Mutating a minibinder against a Bacillales flavoprotein

The target is a flavoprotein from Bacillales.

Target sequence: MSQTFRQFLDSYLEIWRTCSFEEMKALISKDYQAREVTQNGIVDYGYGESLEGWAQGFNFVKSKEAKWDVREIGIVPLGRDECMAILSATILLEGQSPLPANLFFETFRFKNNGWKHVRSYTETGVPVEQLNGLSINRNTVMTE

Starting binder sequence: GYAEAIQEIIDEAKENRSLVPDWFIKALEAVRAYVPEDPETREQIVELFRSLLQVVIRVGRASKRVAGKPTNEWSFTEGFKNL

Every structure and every effect on binding described here is computed rather than measured.

Trial 1 makes the mutation L48F in the starting binder, which is the first template, meaning the best design so far. Leu48, in helix 3, rests against the target's Ile73 and Ile136. Predicted binding after L48F is far worse than that of the template. The ring reaches additional target residues, Ile86, Leu134 and Ser135, but the binder's Ile45 and Leu52 lose hydrophobic contacts. The larger side chain probably disturbs its neighbors' fit.

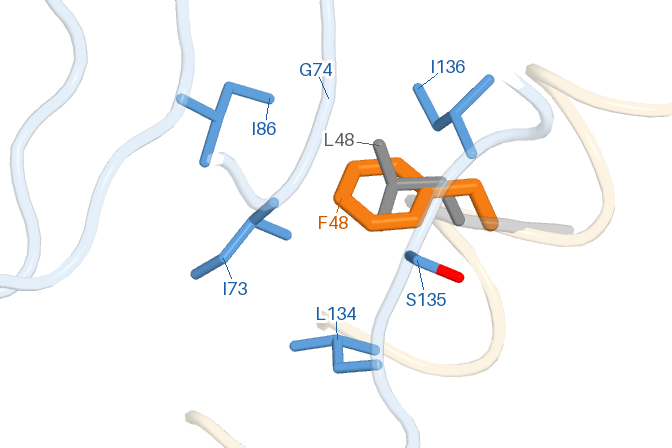
L48F beside target Ile73, Ile86, Leu134 and Ile136, with the old side chain gray, the new one orange and target residues blue. Only one of the repeated predictions is pictured each time, with dashes for its possible hydrogen bonds; the description keeps to bonds found in a majority of the models.

Trial 2 combines A30L and V31L in helix 2, where Ala30 grazes target Leu78 and Val31 lies against target Val76. Predicted binding goes down sharply. Leu30 finds no lasting partner and Leu31 stays on Val76, while the binder's Tyr34 and Ile45 lose Leu78 and Val76, respectively. Crowding is plausible, though neither mutation can be blamed alone.

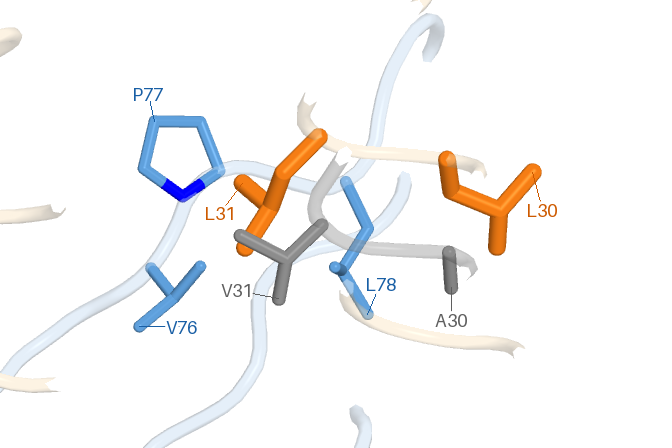
A30L and V31L with target Val76, Pro77 and Leu78.

Trial 3 pairs T41L with V59R in helix 3. Thr41 hydrogen-bonds to the backbone of target Thr140, and Val59 touches target Glu123 and Val126. This variant's affinity is predicted to rise far above the template's. Leu41 settles on target Pro77, while Arg59 keeps Val126 and hydrogen-bonds to the backbone of target Thr124. Either the nonpolar contact or the longer polar reach could be responsible. Both mutations enter the template.

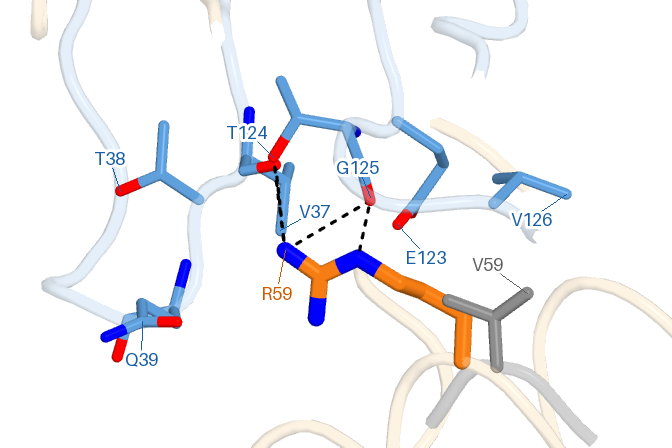
V59R with target Val37 to Gln39 and Glu123 to Val126.

Trial 4 makes F24A in helix 2, where Phe24 lies against target Phe105 and Tyr121. The result is a predicted loss of affinity. Ala24 retains Tyr121 but not Phe105, suggesting that a methyl group is too small to cover this aromatic patch.

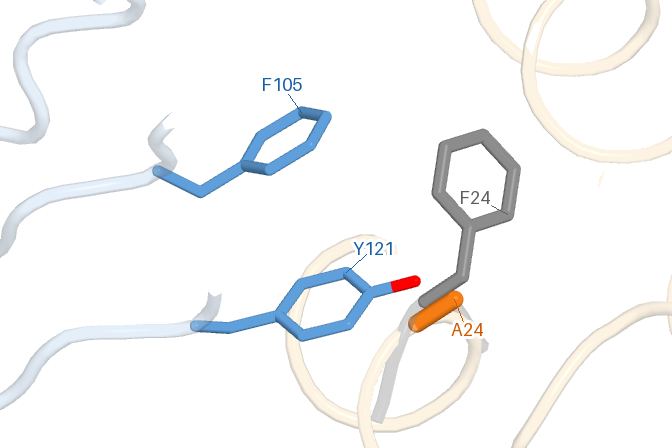
F24A with target Phe105 and Tyr121.

Trial 5 introduces S63R in helix 3, where Ser63 only brushes target Thr38 and Gln39. Modelled binding improves over the template. Arg63 forms a salt bridge with target Glu123 and hydrogen-bonds to the target backbone at Val37 and Thr124, while its own backbone bonds to target Gln39. The long side chain appears to help by spanning two strands that serine cannot link. S63R is carried forward.

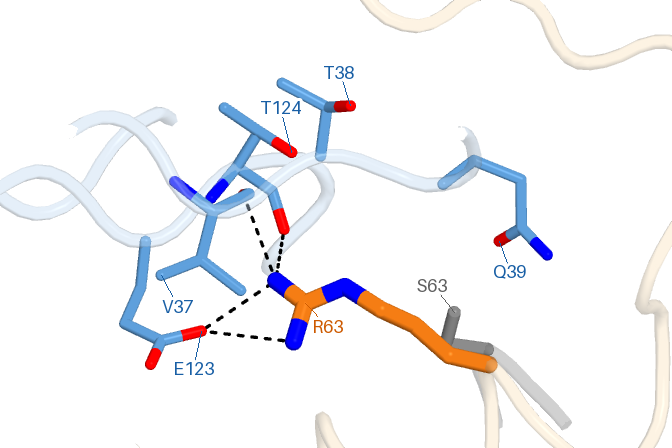
S63R with target Val37, Gln39, Glu123 and Thr124.

Trial 6 tests R59K. The template's Arg59 hydrogen-bonds to the target backbone at Thr124 and Gly125 and leans on Val126 beside them. The mutation leaves predicted affinity about unchanged. Lys59 bonds to the backbone of target Val37 and Thr124 and pairs with target Glu123, while the binder's Arg63 loses its hold on Val37. These gains and losses may cancel. The template keeps arginine.

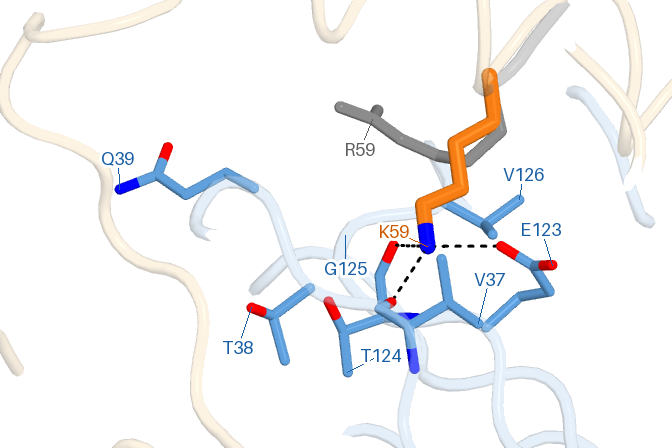
R59K with target Val37 and Glu123 to Val126.

Trial 7 makes V55S in helix 3. Val55 makes only glancing contact with target Leu103, Val126, Gln130, Leu131 and Leu134. Computed binding after V55S is far worse than the template's. Ser55 hydrogen-bonds to target Glu123, and the binder shifts on the target. Valine's surroundings are mostly nonpolar, so it may do more to seat the helix than its light contacts suggest.

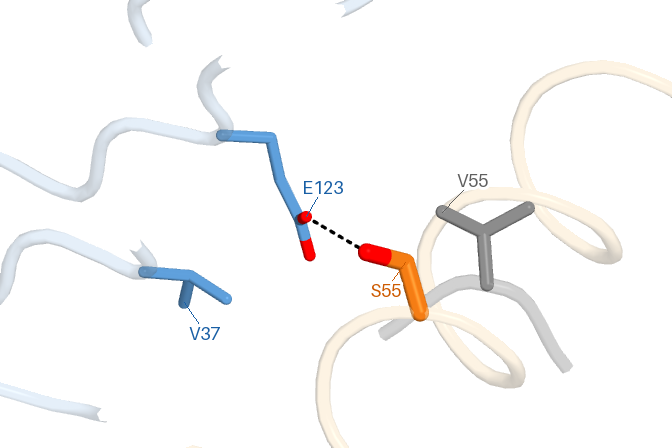
V55S with target Val37 and Glu123, the old binder superimposed on the new pose.

Trial 8 places W74N in the binder's C-terminal loop. Trp74 nestles among target Trp68, Ala89, Thr90, Ile91, Leu99, Asn102 and Phe104, with hydrogen bonds to Pro100 and Asn102. Predicted binding stays about where it was. Asn74 has no stable partner and the binder repositions, bringing its Phe76, Glu78 and Phe80 against target Pro100, Phe60 and Ala89, respectively. That rearrangement may compensate for the missing ring. Trp74 stays in the template.

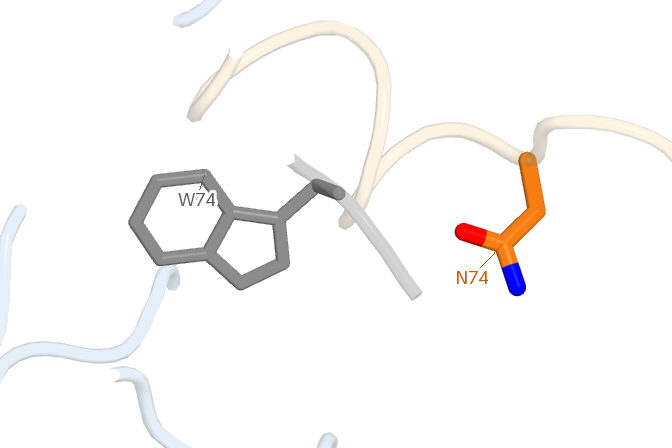
W74N, with the old binder superimposed on the new pose and no target residue near enough to draw.

Trial 9 combines L48R with R59K. Leu48 sits against target Ile73 and Ile136, and Arg59 bonds to the target backbone at Thr124 and Gly125. The variant's affinity is expected to sink far below the template's. Arg48 still touches both isoleucines and bonds to the backbone of Ile73, while Lys59 keeps the bond to Thr124. Since R59K alone is about neutral, L48R is the likely cause, perhaps because one hydrogen bond cannot repay the cost of putting a charge in a hydrophobic patch.

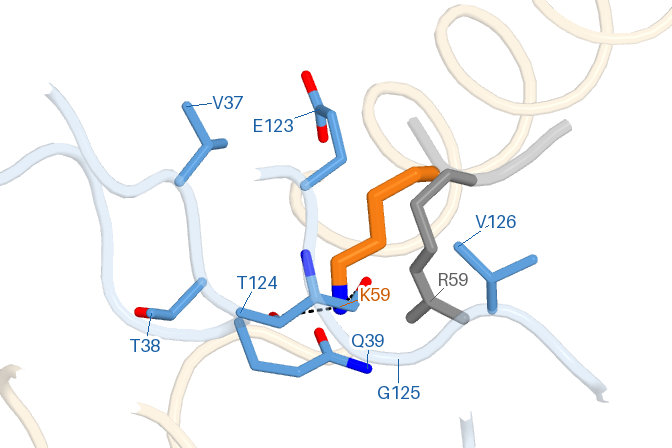
R59K in the double mutant, with target Val37 to Gln39 and Glu123 to Val126.

Trial 10 makes F80R in the C-terminal loop, where Phe80 contacts target Gln56, Gly57, Phe60 and Ile91. The prediction is rough parity in affinity. Arg80 merely skims Gln56, and contacts elsewhere are both gained and lost. They do not clearly explain why the ring is dispensable. The mutation is not kept.

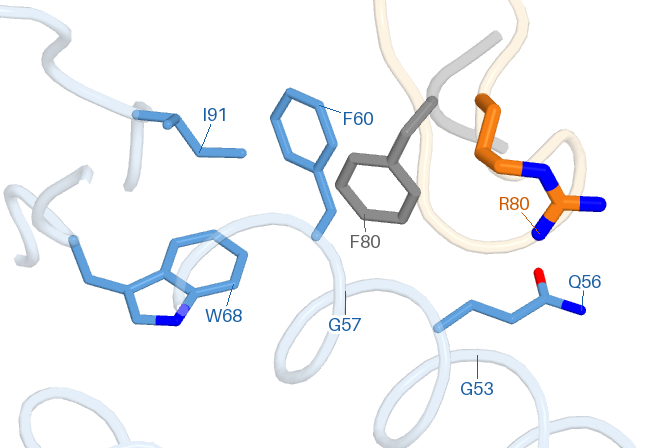
F80R with target Gln56, Gly57, Phe60 and Ile91.

Trial 11 tests W23L in helix 2, where Trp23 lies across target Arg35, Arg119 and Tyr121. Modelled binding holds steady against the template. Leu23 keeps Arg35 and Tyr121 and picks up target Ile42, so a large ring seems unnecessary here. The template is unchanged.

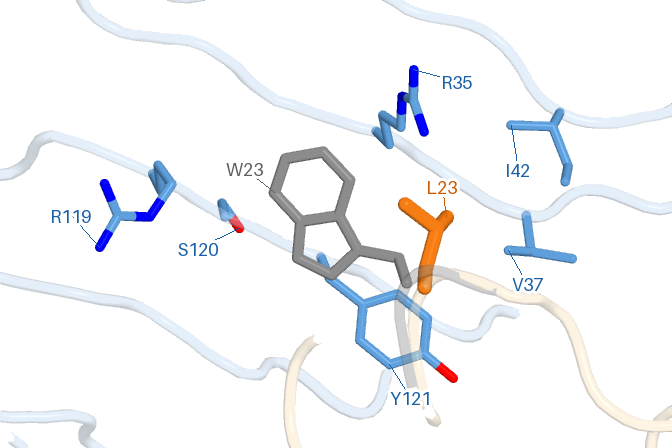
W23L with target Arg35, Ile42, Arg119 and Tyr121.

Trial 12 joins V55H to the loop mutation T77W. Val55 lightly touches its mostly nonpolar patch, while Thr77 hydrogen-bonds to target Glu36 through both side chain and backbone and contacts target Val43 and Tyr45. Together the mutations lower predicted affinity. His55 bonds to target Glu123 and meets target Leu134. Trp77 gains target Glu49 but gives up the side-chain bond to Glu36. That lost bond, the added polarity at position 55, or both could account for the decline.

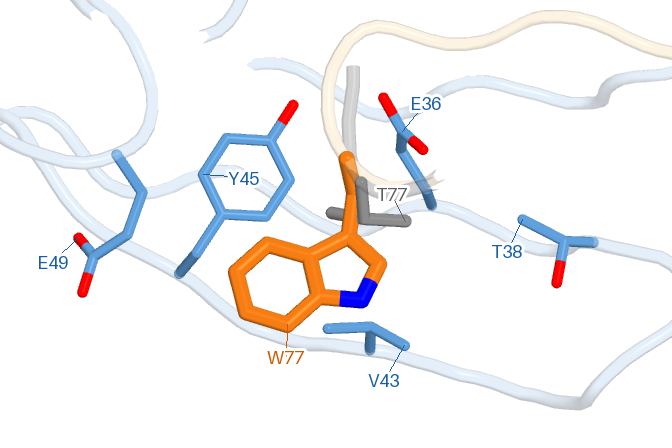
T77W with target Glu36, Val43, Tyr45 and Glu49.

Trial 13 makes A67I just beyond helix 3, where Ala67 is in marginal contact with target Gln39. Predicted binding after A67I is on par with the template's. Ile67 engages Gln39 just as faintly, so the extra carbons apparently find little to cover. Alanine is retained.

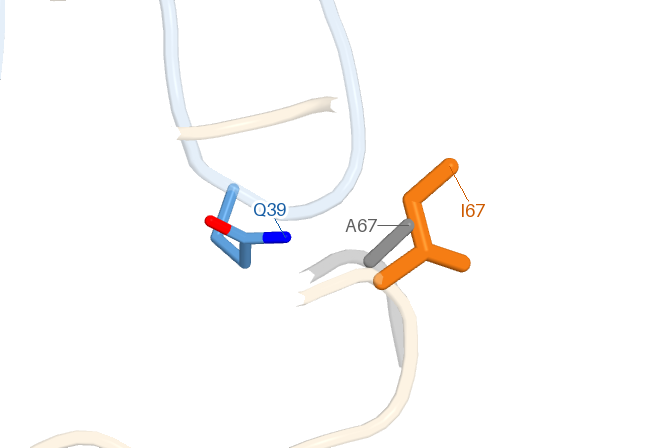
A67I with target Gln39.

Trial 14 combines A3R in helix 1 with A27I in helix 2. Ala3 has no consistent contact with the target, and Ala27 just reaches target Met84. Computed binding stays roughly put. Arg3 remains unengaged, whereas Ile27 fits against target Met84, Phe105 and Tyr121. The binder's Phe24 loses Tyr121, however, so the new packing may simply replace the old. Neither mutation is kept.

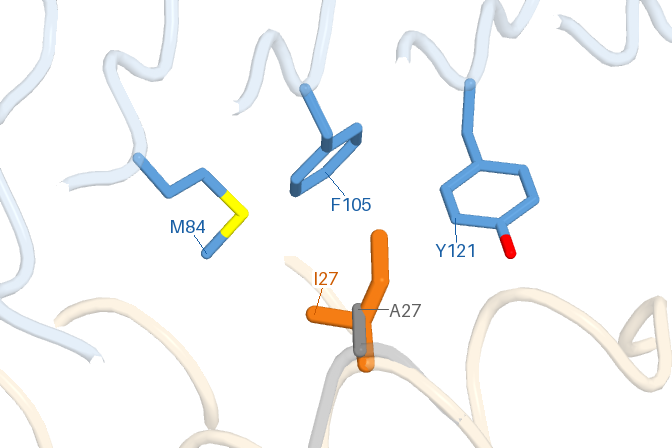
A27I with target Met84, Phe105 and Tyr121.

Trial 15 pairs W23V with R63Y. Trp23 covers target Arg35, Arg119 and Tyr121, while Arg63 links target Val37, Gln39, Glu123 and Thr124. The variant's affinity is predicted to stay about level with the template's. Val23 holds Arg35 and Tyr121. Tyr63 preserves the bonds to the backbone of Val37 and Thr124 and replaces the Glu123 salt bridge with a hydrogen bond. Reach and hydrogen bonding may therefore matter more than charge at position 63. The template stands.

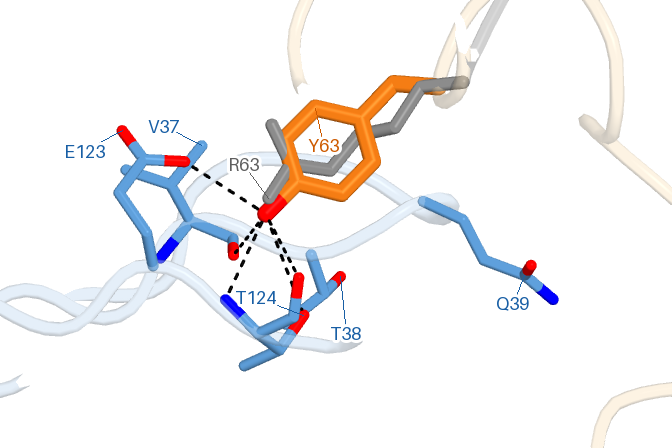
R63Y with target Val37 to Gln39, Glu123 and Thr124.

Trial 16 introduces V66N at the end of helix 3, where Val66 grazes target Gln39. Predicted binding improves over the template. Asn66 itself still makes little contact, but the binder's Glu73 now rests on Gln39 and bonds to its backbone, and the binder's Trp23 gains target Gln33. The benefit seems indirect, possibly because asparagine suits the turn from helix into loop. V66N joins the template.

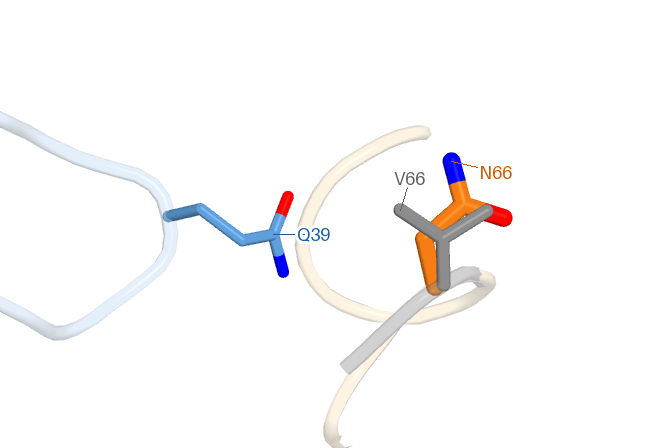
V66N with target Gln39.

Trial 17 combines W23E with S51A. Trp23 now spreads over target Gln33 to Arg35 and Arg119 to Tyr121, while Ser51, in helix 3, brushes target Leu134. The pair leaves expected affinity essentially unchanged. Glu23 keeps Tyr121 and forms a salt bridge with Arg35, which may offset its smaller footprint, and Ala51 remains at the edge of Leu134. Neither is carried forward.

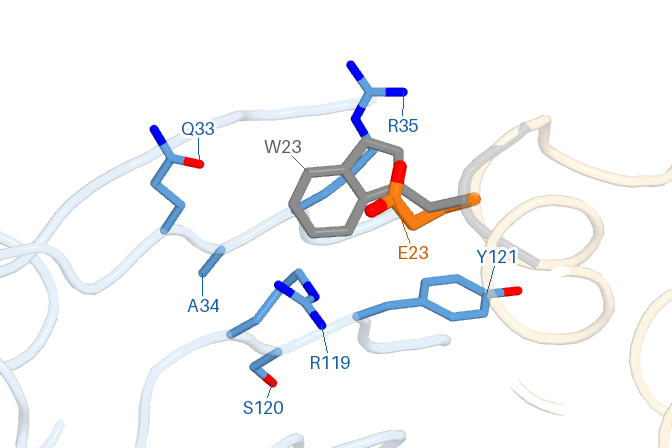
W23E with target Gln33 to Arg35 and Arg119 to Tyr121.

Trial 18 makes Q44N and L48V in helix 3. Both original residues touch target Ile136, and Leu48 also meets target Ile73. The outcome is a predicted loss of affinity. Asn44 adds a hydrogen bond to the backbone of Ile136, while Val48 lies along target Leu134 to Ile136 and loses Ile73. Valine may be too short for the site, although this trial does not separate the two mutations.

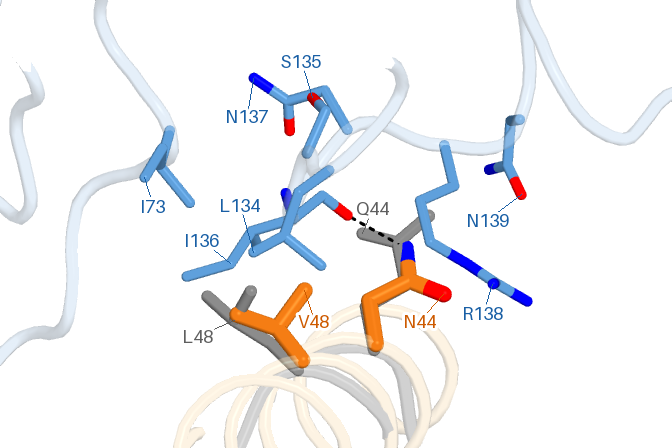
Q44N and L48V with target Ile73 and Leu134 to Asn139.

The best design overall is the template from trial 16. It carries T41L, V59R, S63R and V66N, its interface is modelled with confidence, and its predicted binding is far better than that of the starting binder.

Final binder sequence: GYAEAIQEIIDEAKENRSLVPDWFIKALEAVRAYVPEDPELREQIVELFRSLLQVVIRRGRARKRNAGKPTNEWSFTEGFKNL

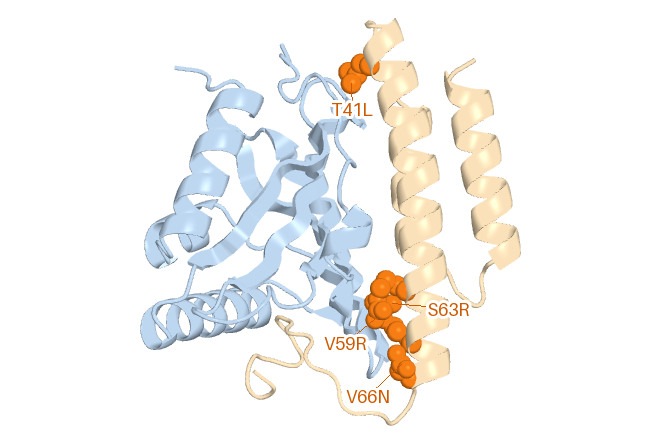
The final complex, with the target pale blue, the binder pale orange and the side chains changed by T41L, V59R, S63R and V66N as orange spheres.

Against this target, the predictions favor a closely fitted hydrophobic center. Binder position 24 does better with phenylalanine than alanine over target Phe105 and Tyr121. Position 48 does best with leucine against target Ile73 and Ile136, since variants with a larger, a smaller or a charged residue there all rank lower, the latter two alongside a second mutation. Position 55 favors nonpolar valine despite its light contacts.

Beside that center, the predictions favor long hydrogen-bond donors that reach the target backbone around Val37 and Thr124: arginine or lysine at binder position 59, and arginine or apparently tyrosine at 63. Leucine at 41 is favored in company with Arg59, as is asparagine at 66, where helix 3 ends. Position 23 accepts varied side chains, and even the extensively engaged Trp74 and Phe80 each tolerate the one replacement tried, so many contacts do not prove a residue essential.

The changes to avoid, on these predictions, are bulk or charge at binder position 48, a polar residue at 55, truncation of Phe24 and paired leucines at 30 and 31. Threonine also remains the safer choice at 77, where it hydrogen-bonds to target Glu36.